# Editing an antibody against an HNH/Endo VII nuclease toxin domain

The target is an HNH/Endo VII superfamily nuclease toxin domain-containing protein from Olsenella sp. oral taxon 807, possibly just one domain of it.

Target sequence: MAGAVANSRRAAFRQAKRDLGIPVSRQPDKVHKVIKDIHGKVIPGGRGYQFNTGVIIGENGSPKALHRDIFDHPNGHVFPDGGRVGPHFNTQVVDKDKVTWGKEHYWYGKGT

Starting antibody Fv: VH: QVQLVQSGAEVQKPGASVKVSCKASGYTFTDESINWVRQATGQGLEWMGWMYPEDGATGYAQKFQGRVTLTRNTSISTAYMELTSLRSEDTAVYYCATNADDDTEPYNFFGYWGQGTLVTVSS VL: DIQLTQSPSSLSASVGDSVTITCRASQGDDVFIAWYQQRPGKVPEVLIYADDNLHSGVPSRFSGSGSGTDFTLTISSLQPEDVATYYCQKIFTSPYTFGQGTRLEIK

Structure prediction before any mutation:
């Protein structure tokens, strides 16, 4: 993996907001103190920041939020192939039942 | 340095309206939310609402819904709080507050406060 | 709107004492709390944010803890300048409700 961008946590978080089309002054609608990887394991120190963009009525009549999310990985993580990455944010877009993950990692802090 | 400077004290009669201004400097005005808080003499802090300067979006505490309006003029970096149908119990100091603290992202709290504006409602 | 209840409403303690103020949120699993100090005649100042993070420049005798809906502010080795009213506040997600406050006096 190429060298990480040495951004402040503030700069990284706000760049993630910009790329999601969220004004940088916006605060989350929900914060998830516990987030899990695709295997169901808790990401240590991880947080999820949810920004609602709308509401639709689902098939059962219940409202479903449309939202974009920023996930904090303050301890980085290890990929299945053994690669490691440092502290970063990543993103997703939730449109109805479709979850689309952002391709960028928003790096901050390299153990400085 | 971040600074919030509020308009001067107001005296109003019951049933009137008041509009308090809050001029921001030392940071990019559209980058941070503005919150309004009031405190009656000898009483606690009451959060009134938030406003996002970039698009003017607002959210209000339930108690103030329908009586408070938060606005801004981005060209002069100024936020406004208007409270209508004033009653004697609205006598309080009104504060604006923001979080322009670089080291606390993504957490939001009220790190910088205006000096407060006394609004007195009496007949 | 969520309510925050502080305990006690007031307390009196001596210089050097350790005091604890509690804040209970009426609901919510992902509540974040800030603590503010308001000295007489002054605007509030943040002490602790996001439950247990000490704000820059705040003396280390102040500490925060808690989880879920129960949170505490602890002042160890109380000093004369700690005479103030202390508020907890729900932060991060709206509504940004304050607790009713705790008035601290020195005997």
């Amino acid at each position: 993996m190429a060298g990480a961008v040495a951004n402040s946590r503030r700069a990284a978080f706000r760049q993630a907001k910009r790329d999601l089309g969220i004004p940088v002054s916006r605060q989350p609608d929900k914060v998830h103190k516990v987030i899990k990887d695709i295997h169901g394991k808790v990401i240590p120190g991880g947080r999820g920041y949810q920004f609602n963009t709308g509401v639709i009525i689902g098939e059962n009549g219940s409202p479903k939020a449309l939202h974009r999310d920023i996930f904090d990985h303050p301890n980085g993580h290890v990929f299945p192939d053994g690669g490691r990455v440092g502290p970063h944010f990543n993103t997703q877009v939730v449109d109805k039942d479709k979850v689309t993950w952002g391709k960028e990692h928003y790096w901050y802090g390299k153990g400085t | 340095q971040v600074q919030l400077v509020q308009s001067g004290a107001e005296v109003q009669k019951p049933g009137a309206s008041v509009k308090v201004s809050c001029k921001a400097s030392g940071y990019t005005f559209t980058d941070e939310s503005i919150n309004w808080v009031r405190q009656a003499t000898g009483q606690g802090l009451e959060w009134m609402g938030w406003m996002y300067p970039e698009d003017g979006a607002t959210g209000y505490a339930q108690k103030f819904q329908g009586r408070v309006t938060l606005t801004r003029n981005t060209s002069i970096s100024t936020a406004y709080m208007e409270l209508t149908s004033l009653r004697s119990e609205d006598t309080a100091v009104y504060y604006c507050a923001t979080n322009a603290d670089d080291d606390t992202e993504p957490y939001n709290f009220f790190g910088y406060w205006g000096q407060g504006t006394l609004v007195t409602v009496s007949s | 709107d969520i309510q925050l209840t502080q305990s006690p409403s007031s307390l009196s303690a001596s210089v050097g004492d350790s005091v604890t103020i509690t804040c209970r949120a009426s609901q919510g699993d992902d509540v974040f709390i800030a603590w503010y100090q308001q000295r007489p005649g002054k605007v509030p100042e943040v002490l602790i944010y996001a439950d247990d993070n000490l704000h820059s420049g705040v003396p280390s005798r102040f500490s925060g803890s808690g989880s879920g809906t129960d949170f505490t502010l602890t002042i160890s080795s109380l000093q004369p300048e700690d005479v103030a009213t202390y508020y907890c506040q729900k932060i991060f997600t709206s509504p940004y409700t304050f607790g009713q406050g705790t008035r601290l006096e020195i005997k």

The site includes a helix bearing Arg9, Arg10, Phe13 and Arg14, a stretch from Val24 to Lys33, and strand residues Tyr49 and Phe89. Numbering is sequential along each chain, not by an antibody scheme. All structures and outcomes here are computed, and none has been tested experimentally.

Each design edits the parent sequence, the best so far, and is compared with it.

## Design 1

The edits are heavy-chain Tyr52 to Gln and Asp55 to Ser, plus light-chain Asp30 to Tyr. Tyr52 packs against target Ser25 and Arg26 and hydrogen-bonds to the Gln27 backbone. Asp55 pairs with target Arg26, and Asp30 rests on target Val31. Is predicted affinity enhanced?

Prediction: No, diminished. Gln52 and Tyr30 only graze the target, and Ser55 makes no lasting contact. Any of these losses could contribute.

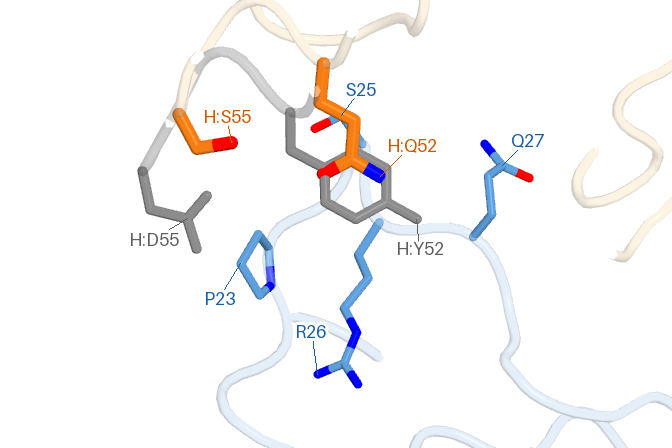
Heavy-chain Tyr52 to Gln and Asp55 to Ser near target Ser25, Arg26 and Gln27, with old side chains gray, new ones orange and target residues blue. Throughout, dashed lines are the polar contacts of just the one model drawn; the text goes by what most predictions agree on, which may be fewer bonds.

## Design 2

Heavy-chain Thr104, in CDR-H3, has no stable target contact. Would editing it to Asn outcompete the parent sequence?

Prediction: Plausibly not; they look evenly matched. Asn104 merely brushes target Arg10, so this polar swap probably adds little.

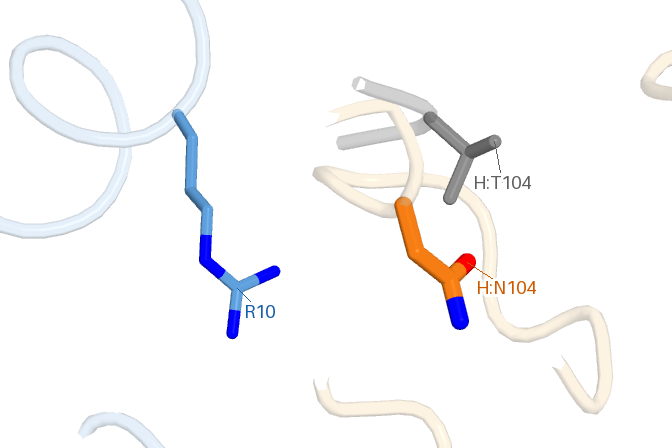
Heavy-chain Thr104 to Asn beside target Arg10.

## Design 3

The edits are heavy-chain Pro53 to Ala and Pro106 to Tyr, plus light-chain Thr93 to Asp. Pro53 grazes target Ser25, Pro106 packs against Arg9, Phe13 and Tyr49, and Thr93 against Pro28, Asp29 and Lys30. Is binding raised, lowered or preserved?

Prediction: Lowered greatly, with no reliable pose. Tyr106 may be too bulky, or Asp93 repelled by target Asp29; the edits cannot be separated.

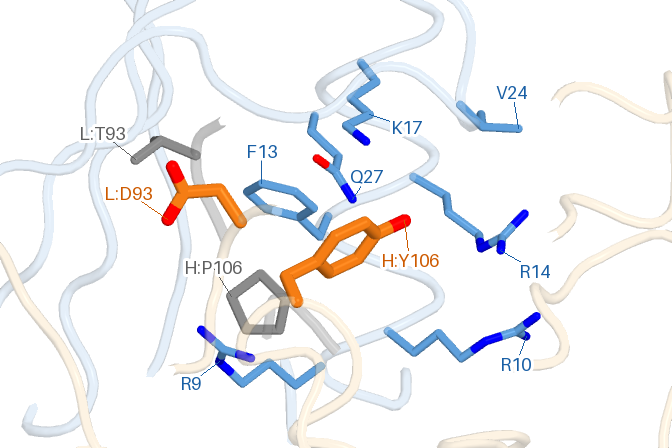
Heavy-chain Pro106 to Tyr and light-chain Thr93 to Asp, with target residues including Arg9, Phe13 and Gln27.

## Design 4

Heavy-chain Ser33, in CDR-H1, lightly touches target Ser25. Would editing it to Asp strengthen the grip?

Prediction: No, it weakens the grip severely, leaving the placement uncertain. The spot may lack room for a larger, charged group.

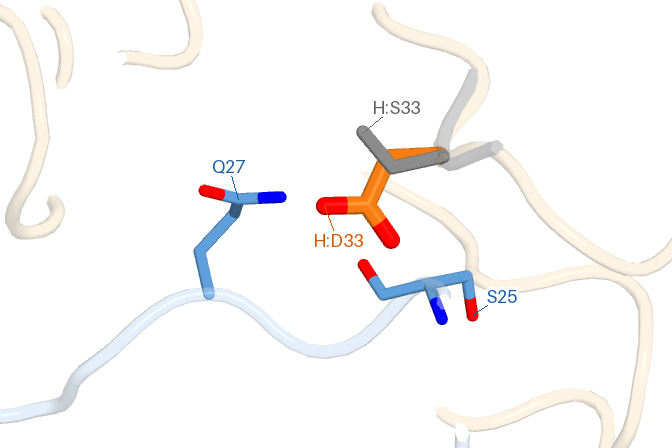
Heavy-chain Ser33 to Asp, laid onto the earlier pose, near target Ser25 and Gln27.

## Design 5

Light-chain Phe92, in CDR-L3, packs against target Pro28, Val31 and Tyr49. Does editing it to Arg enhance predicted affinity?

Prediction: No, it is greatly diminished, and no convincing complex emerges. This largely nonpolar patch probably suits a ring better than a charge.

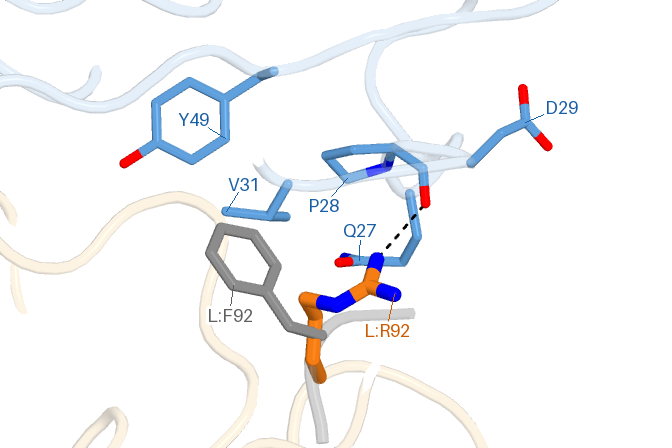
Light-chain Phe92 to Arg among target Pro28, Val31 and Tyr49.

## Design 6

Heavy-chain Ala100, in CDR-H3, makes no lasting target contact. Would editing it to Ser outcompete the parent sequence?

Prediction: Yes, plausibly it would, and this becomes the parent sequence. Ser100 makes no lasting contact either. Elsewhere, heavy-chain Asn108 hydrogen-bonds to target Gln27 and light-chain Asp30 to the target Lys33 backbone, so the benefit may be indirect.

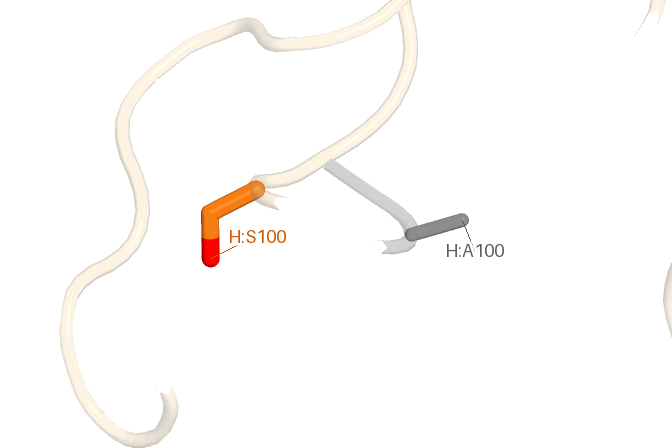
Heavy-chain Ala100 to Ser, with the old binder laid onto the new pose and no target residue close enough to draw.

## Design 7

Heavy-chain Asp31, in CDR-H1, makes a backbone hydrogen bond to target Arg14 and packs against Val24. Does editing it to Phe raise, lower or preserve binding?

Prediction: Lowers it. Phe31 keeps the hydrogen bond but loses Val24. A small acid may suit the neighboring arginines better than a bulky ring.

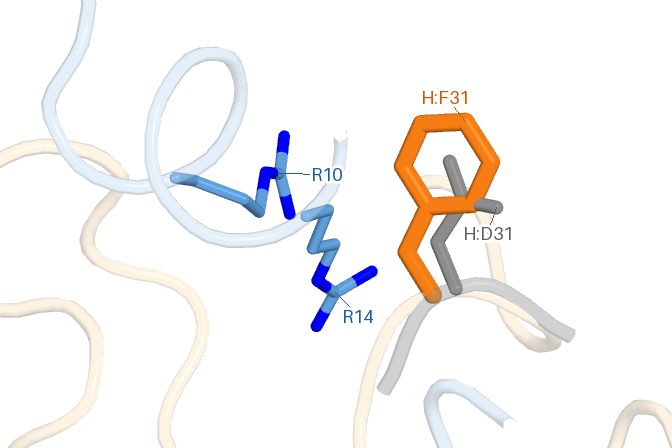
Heavy-chain Asp31 to Phe near target Arg10 and Arg14, with the old binder laid onto the new pose.

## Design 8

Heavy-chain Tyr52, in CDR-H2, contacts target Ser25, Arg26 and the Gln27 backbone. Would editing it to Phe strengthen the grip?

Prediction: No, it weakens the grip. Phe52 lies against target Val24 and Ser25, without the Gln27 hydrogen bond. Heavy-chain Asp31, Glu54 and Asp55 also lose contacts, so the cause is unclear.

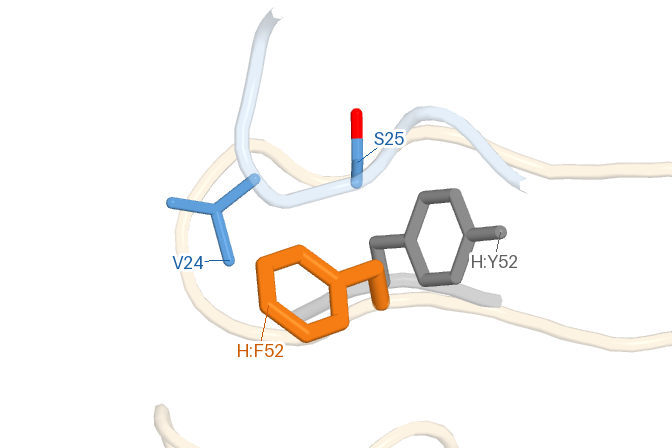
Heavy-chain Tyr52 to Phe near target Val24 and Ser25, with the old binder laid onto the new pose.

## Design 9

The heavy-chain edits are Asp31 to Thr, Glu32 to Phe and Pro106 to Val. Asp31 contacts target Arg14 and Val24, Glu32 forms salt bridges with Arg10 and Arg14, and Pro106 meets Arg9, Phe13 and Tyr49. Is predicted affinity enhanced?

Prediction: No, sharply diminished, with no dependable pose. Removing acids that face arginines is a plausible cause, though no edit is isolated.

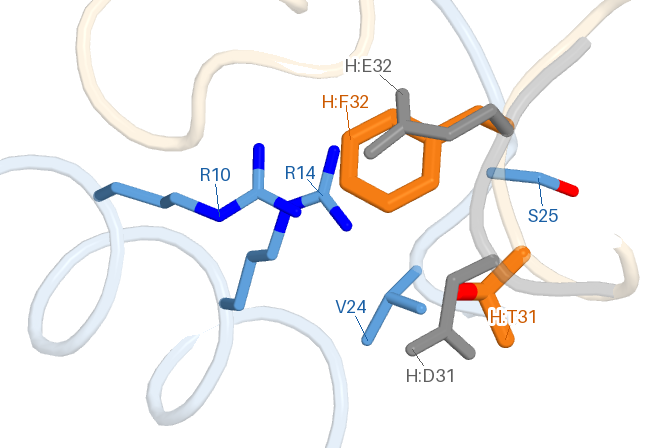
Heavy-chain Asp31 to Thr and Glu32 to Phe, laid onto the earlier pose, near target Arg10, Arg14 and Val24.

## Design 10

Light-chain Tyr96, in CDR-L3, grazes target Gln27. Would editing it to Arg outcompete the parent sequence?

Prediction: Plausibly not; they look evenly matched. Arg96 is just as peripheral, which may explain the tolerance. The salt bridge from heavy-chain Asp55 to target Arg26 disappears without evident cost.

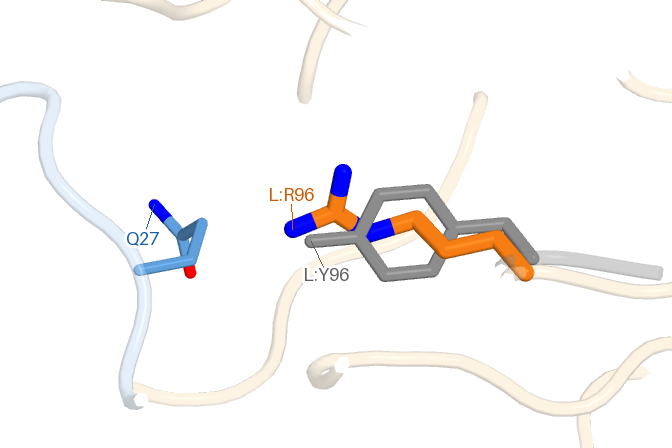
Light-chain Tyr96 to Arg beside target Gln27.

## Design 11

Heavy-chain Tyr52 still meets target Ser25, Arg26 and Gln27. Does editing it to Thr raise, lower or preserve binding?

Prediction: Preserves it. Thr52 packs only against Ser25, suggesting that neither the ring nor the Gln27 hydrogen bond is essential.

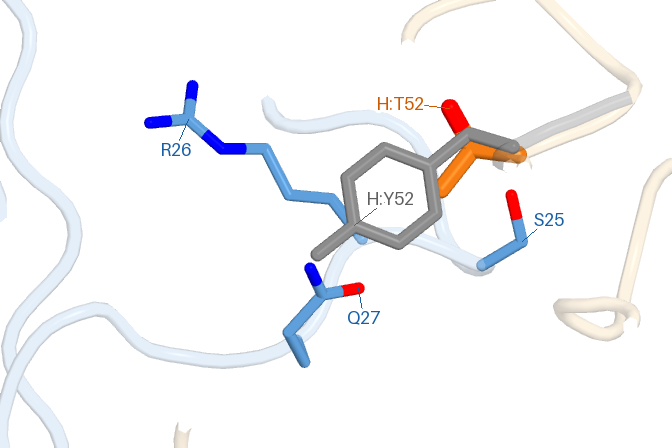
Heavy-chain Tyr52 to Thr near target Ser25, Arg26 and Gln27.

## Design 12

The edits are heavy-chain Tyr52 to Phe and Pro106 to Ile, plus light-chain Tyr96 to Arg. Tyr52 contacts target Ser25 through Gln27, Pro106 meets Arg9, Phe13 and Tyr49, and Tyr96 skims Gln27. Would the grip strengthen?

Prediction: Yes, it strengthens, and all three edits enter the parent sequence. The pose shifts. Ile106 keeps proline's partners, reaches target Phe89 and makes a backbone hydrogen bond to Gln27. Heavy-chain Ser100, Asp102 and Asp103 gain backbone hydrogen bonds around target Ser8 and Arg10. Phe52 rests on Val24 and Ser25, while Arg96 stays peripheral.

Neither Phe52 nor Arg96 helps alone, so better filling of the aromatic patch by Ile106 is a likely explanation, although that edit is never tested by itself.

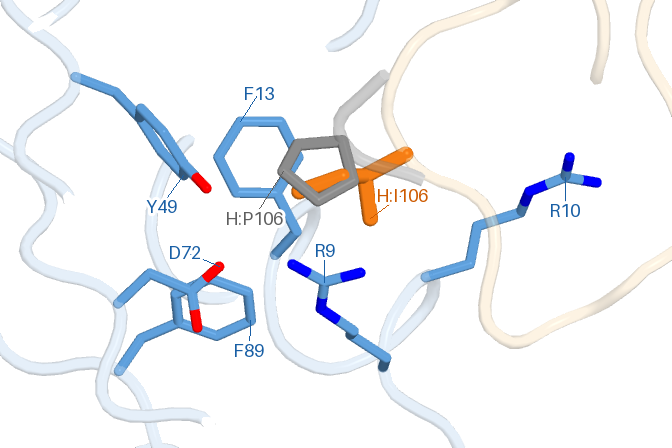
Heavy-chain Pro106 to Ile among target Arg9, Phe13, Tyr49 and Phe89.

## Design 13

Heavy-chain Ser100 now makes a backbone hydrogen bond to target Arg10. Does editing it back to Ala enhance predicted affinity?

Prediction: No, comparable, so Ser100 stays. Ala100 loses the bond, but heavy-chain Asp31 gains one to Arg10, perhaps compensating. Serine's earlier advantage seems to depend on context.

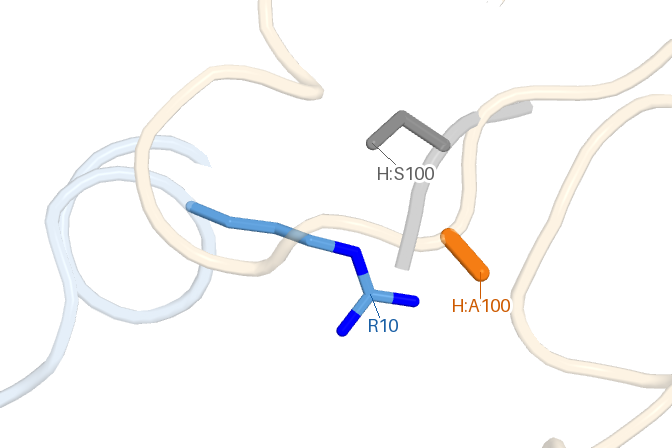
Heavy-chain Ser100 to Ala beside target Arg10.

## Design 14

Light-chain Asp30, in CDR-L1, packs against target Val31 and Lys33 and hydrogen-bonds to the Lys33 backbone. Would editing it to Phe outcompete the parent sequence?

Prediction: No, plausibly it would lose. Phe30 lies against target Lys30 and His32 instead. Its ring cannot replace the hydrogen bond or complement nearby lysines, which may explain the decline.

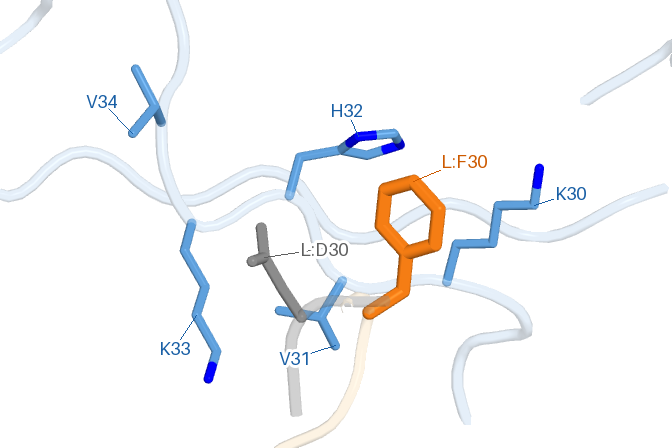
Light-chain Asp30 to Phe along target Lys30 through Val34.

## Design 15

The heavy-chain edits are Asp55 to Thr, Ser100 to Thr and Asp103 to Gly. Asp55 brushes target Ser25, while backbone hydrogen bonds link Ser100 to Arg10 and Asp103 to Ser8 and Arg10. Is binding raised, lowered or preserved?

Prediction: Lowered drastically, with no trustworthy placement. Glycine may loosen CDR-H3, or threonine crowd it; the individual effects are unknown.

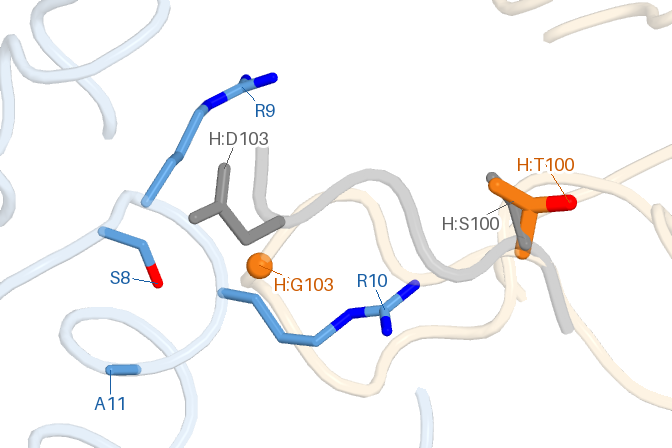
Heavy-chain Asp103 to Gly and Ser100 to Thr, laid onto the earlier pose, near target Ser8 through Ala11.

## Design 16

The edits are heavy-chain Asp102 to Gly and Asp103 to Glu, plus light-chain Phe32 to Tyr. Asp102 bonds to target Arg10, Asp103 to Ser8 and Arg10, and Phe32 packs against Val31 and Lys33. Would the grip strengthen?

Prediction: No, it weakens greatly, and the pose moves. Tyr32 adds contact with target Arg47 and a hydrogen bond to the Lys33 backbone. Gly102 keeps its bond, but Glu103 only skims Arg9 and Arg10, and heavy-chain Glu32 loses its salt bridge to Arg14. Losses along the helix may outweigh the gains.

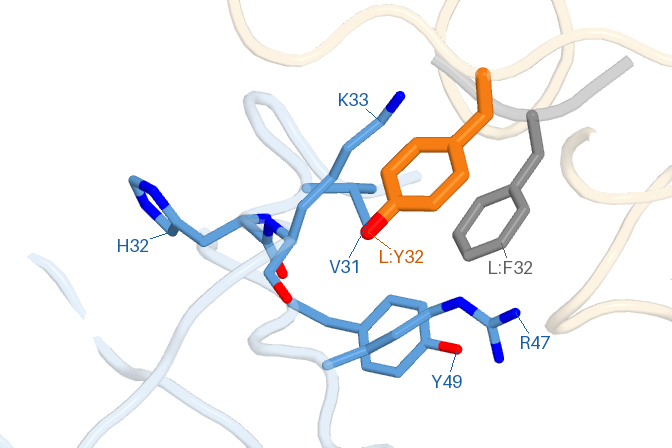
Light-chain Phe32 to Tyr near target Val31, Lys33 and Arg47.

## Design 17

The edits are heavy-chain Asp31 to Glu, plus light-chain Phe92 to Tyr and Arg96 to Lys. Asp31 bonds to target Arg14, Phe92 packs against Phe13, Gln27, Pro28, Val31 and Tyr49, and Arg96 grazes Gln27. Is predicted affinity enhanced?

Prediction: No, diminished. Glu31 adds a salt bridge to target Arg10 and Lys96 remains marginal, but Tyr92 keeps only Val31. Heavy-chain Glu32 again loses Arg14. The added hydroxyl may fit poorly, though the edits are not separated.

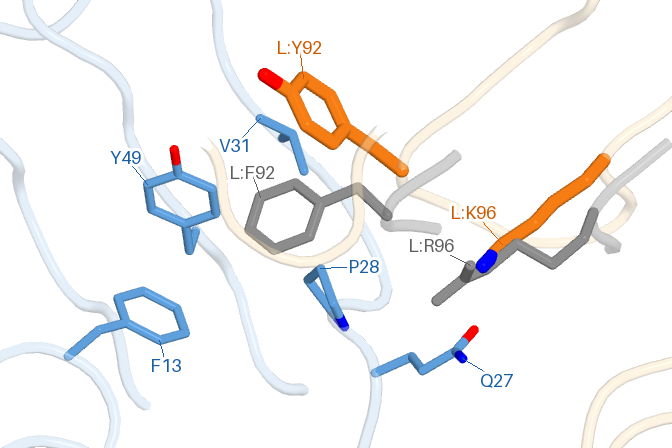
Light-chain Phe92 to Tyr and Arg96 to Lys near target Phe13, Gln27, Pro28, Val31 and Tyr49.

## What the predictions favor

Design 12 is the best overall, with a confidently modelled interface and far better predicted binding than the start. It carries heavy-chain Tyr52 to Phe, Ala100 to Ser and Pro106 to Ile, plus light-chain Tyr96 to Arg.

Final sequence: VH: QVQLVQSGAEVQKPGASVKVSCKASGYTFTDESINWVRQATGQGLEWMGWMFPEDGATGYAQKFQGRVTLTRNTSISTAYMELTSLRSEDTAVYYCATNSDDDTEIYNFFGYWGQGTLVTVSS VL: DIQLTQSPSSLSASVGDSVTITCRASQGDDVFIAWYQQRPGKVPEVLIYADDNLHSGVPSRFSGSGSGTDFTLTISSLQPEDVATYYCQKIFTSPRTFGQGTRLEIK

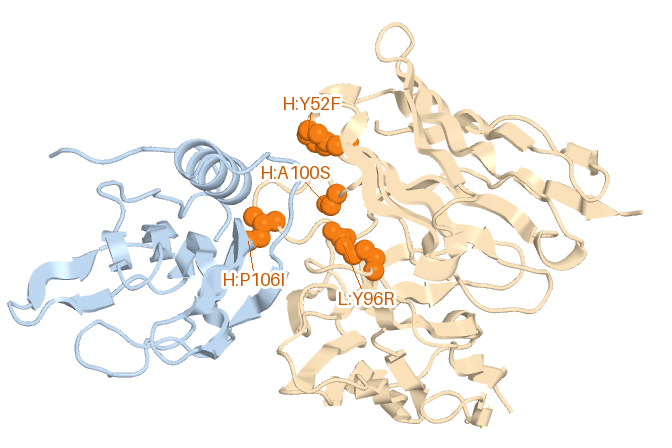
The final complex, with the target pale blue, the binder pale orange and side chains that differ from the start as orange spheres.

The predictions favor nonpolar side chains against the patch around target Phe13 and Tyr49: Ile at heavy-chain 106 and Phe at light-chain 92. Along the arginine-rich helix, they favor keeping heavy-chain Asp31, Glu32 and Glu105, together with Asp103 and the CDR-H3 backbone hydrogen bonds. Around target Lys33, the best design retains light-chain Asp30, Phe32 and the salt bridge from Asp51.

Heavy-chain 52 and 100 appear to depend on context, while light-chain 96 accepts Tyr or Arg. The clearest edits to avoid are Asp at heavy-chain 33, Arg at light-chain 92, and Phe in place of heavy-chain Asp31 or light-chain Asp30.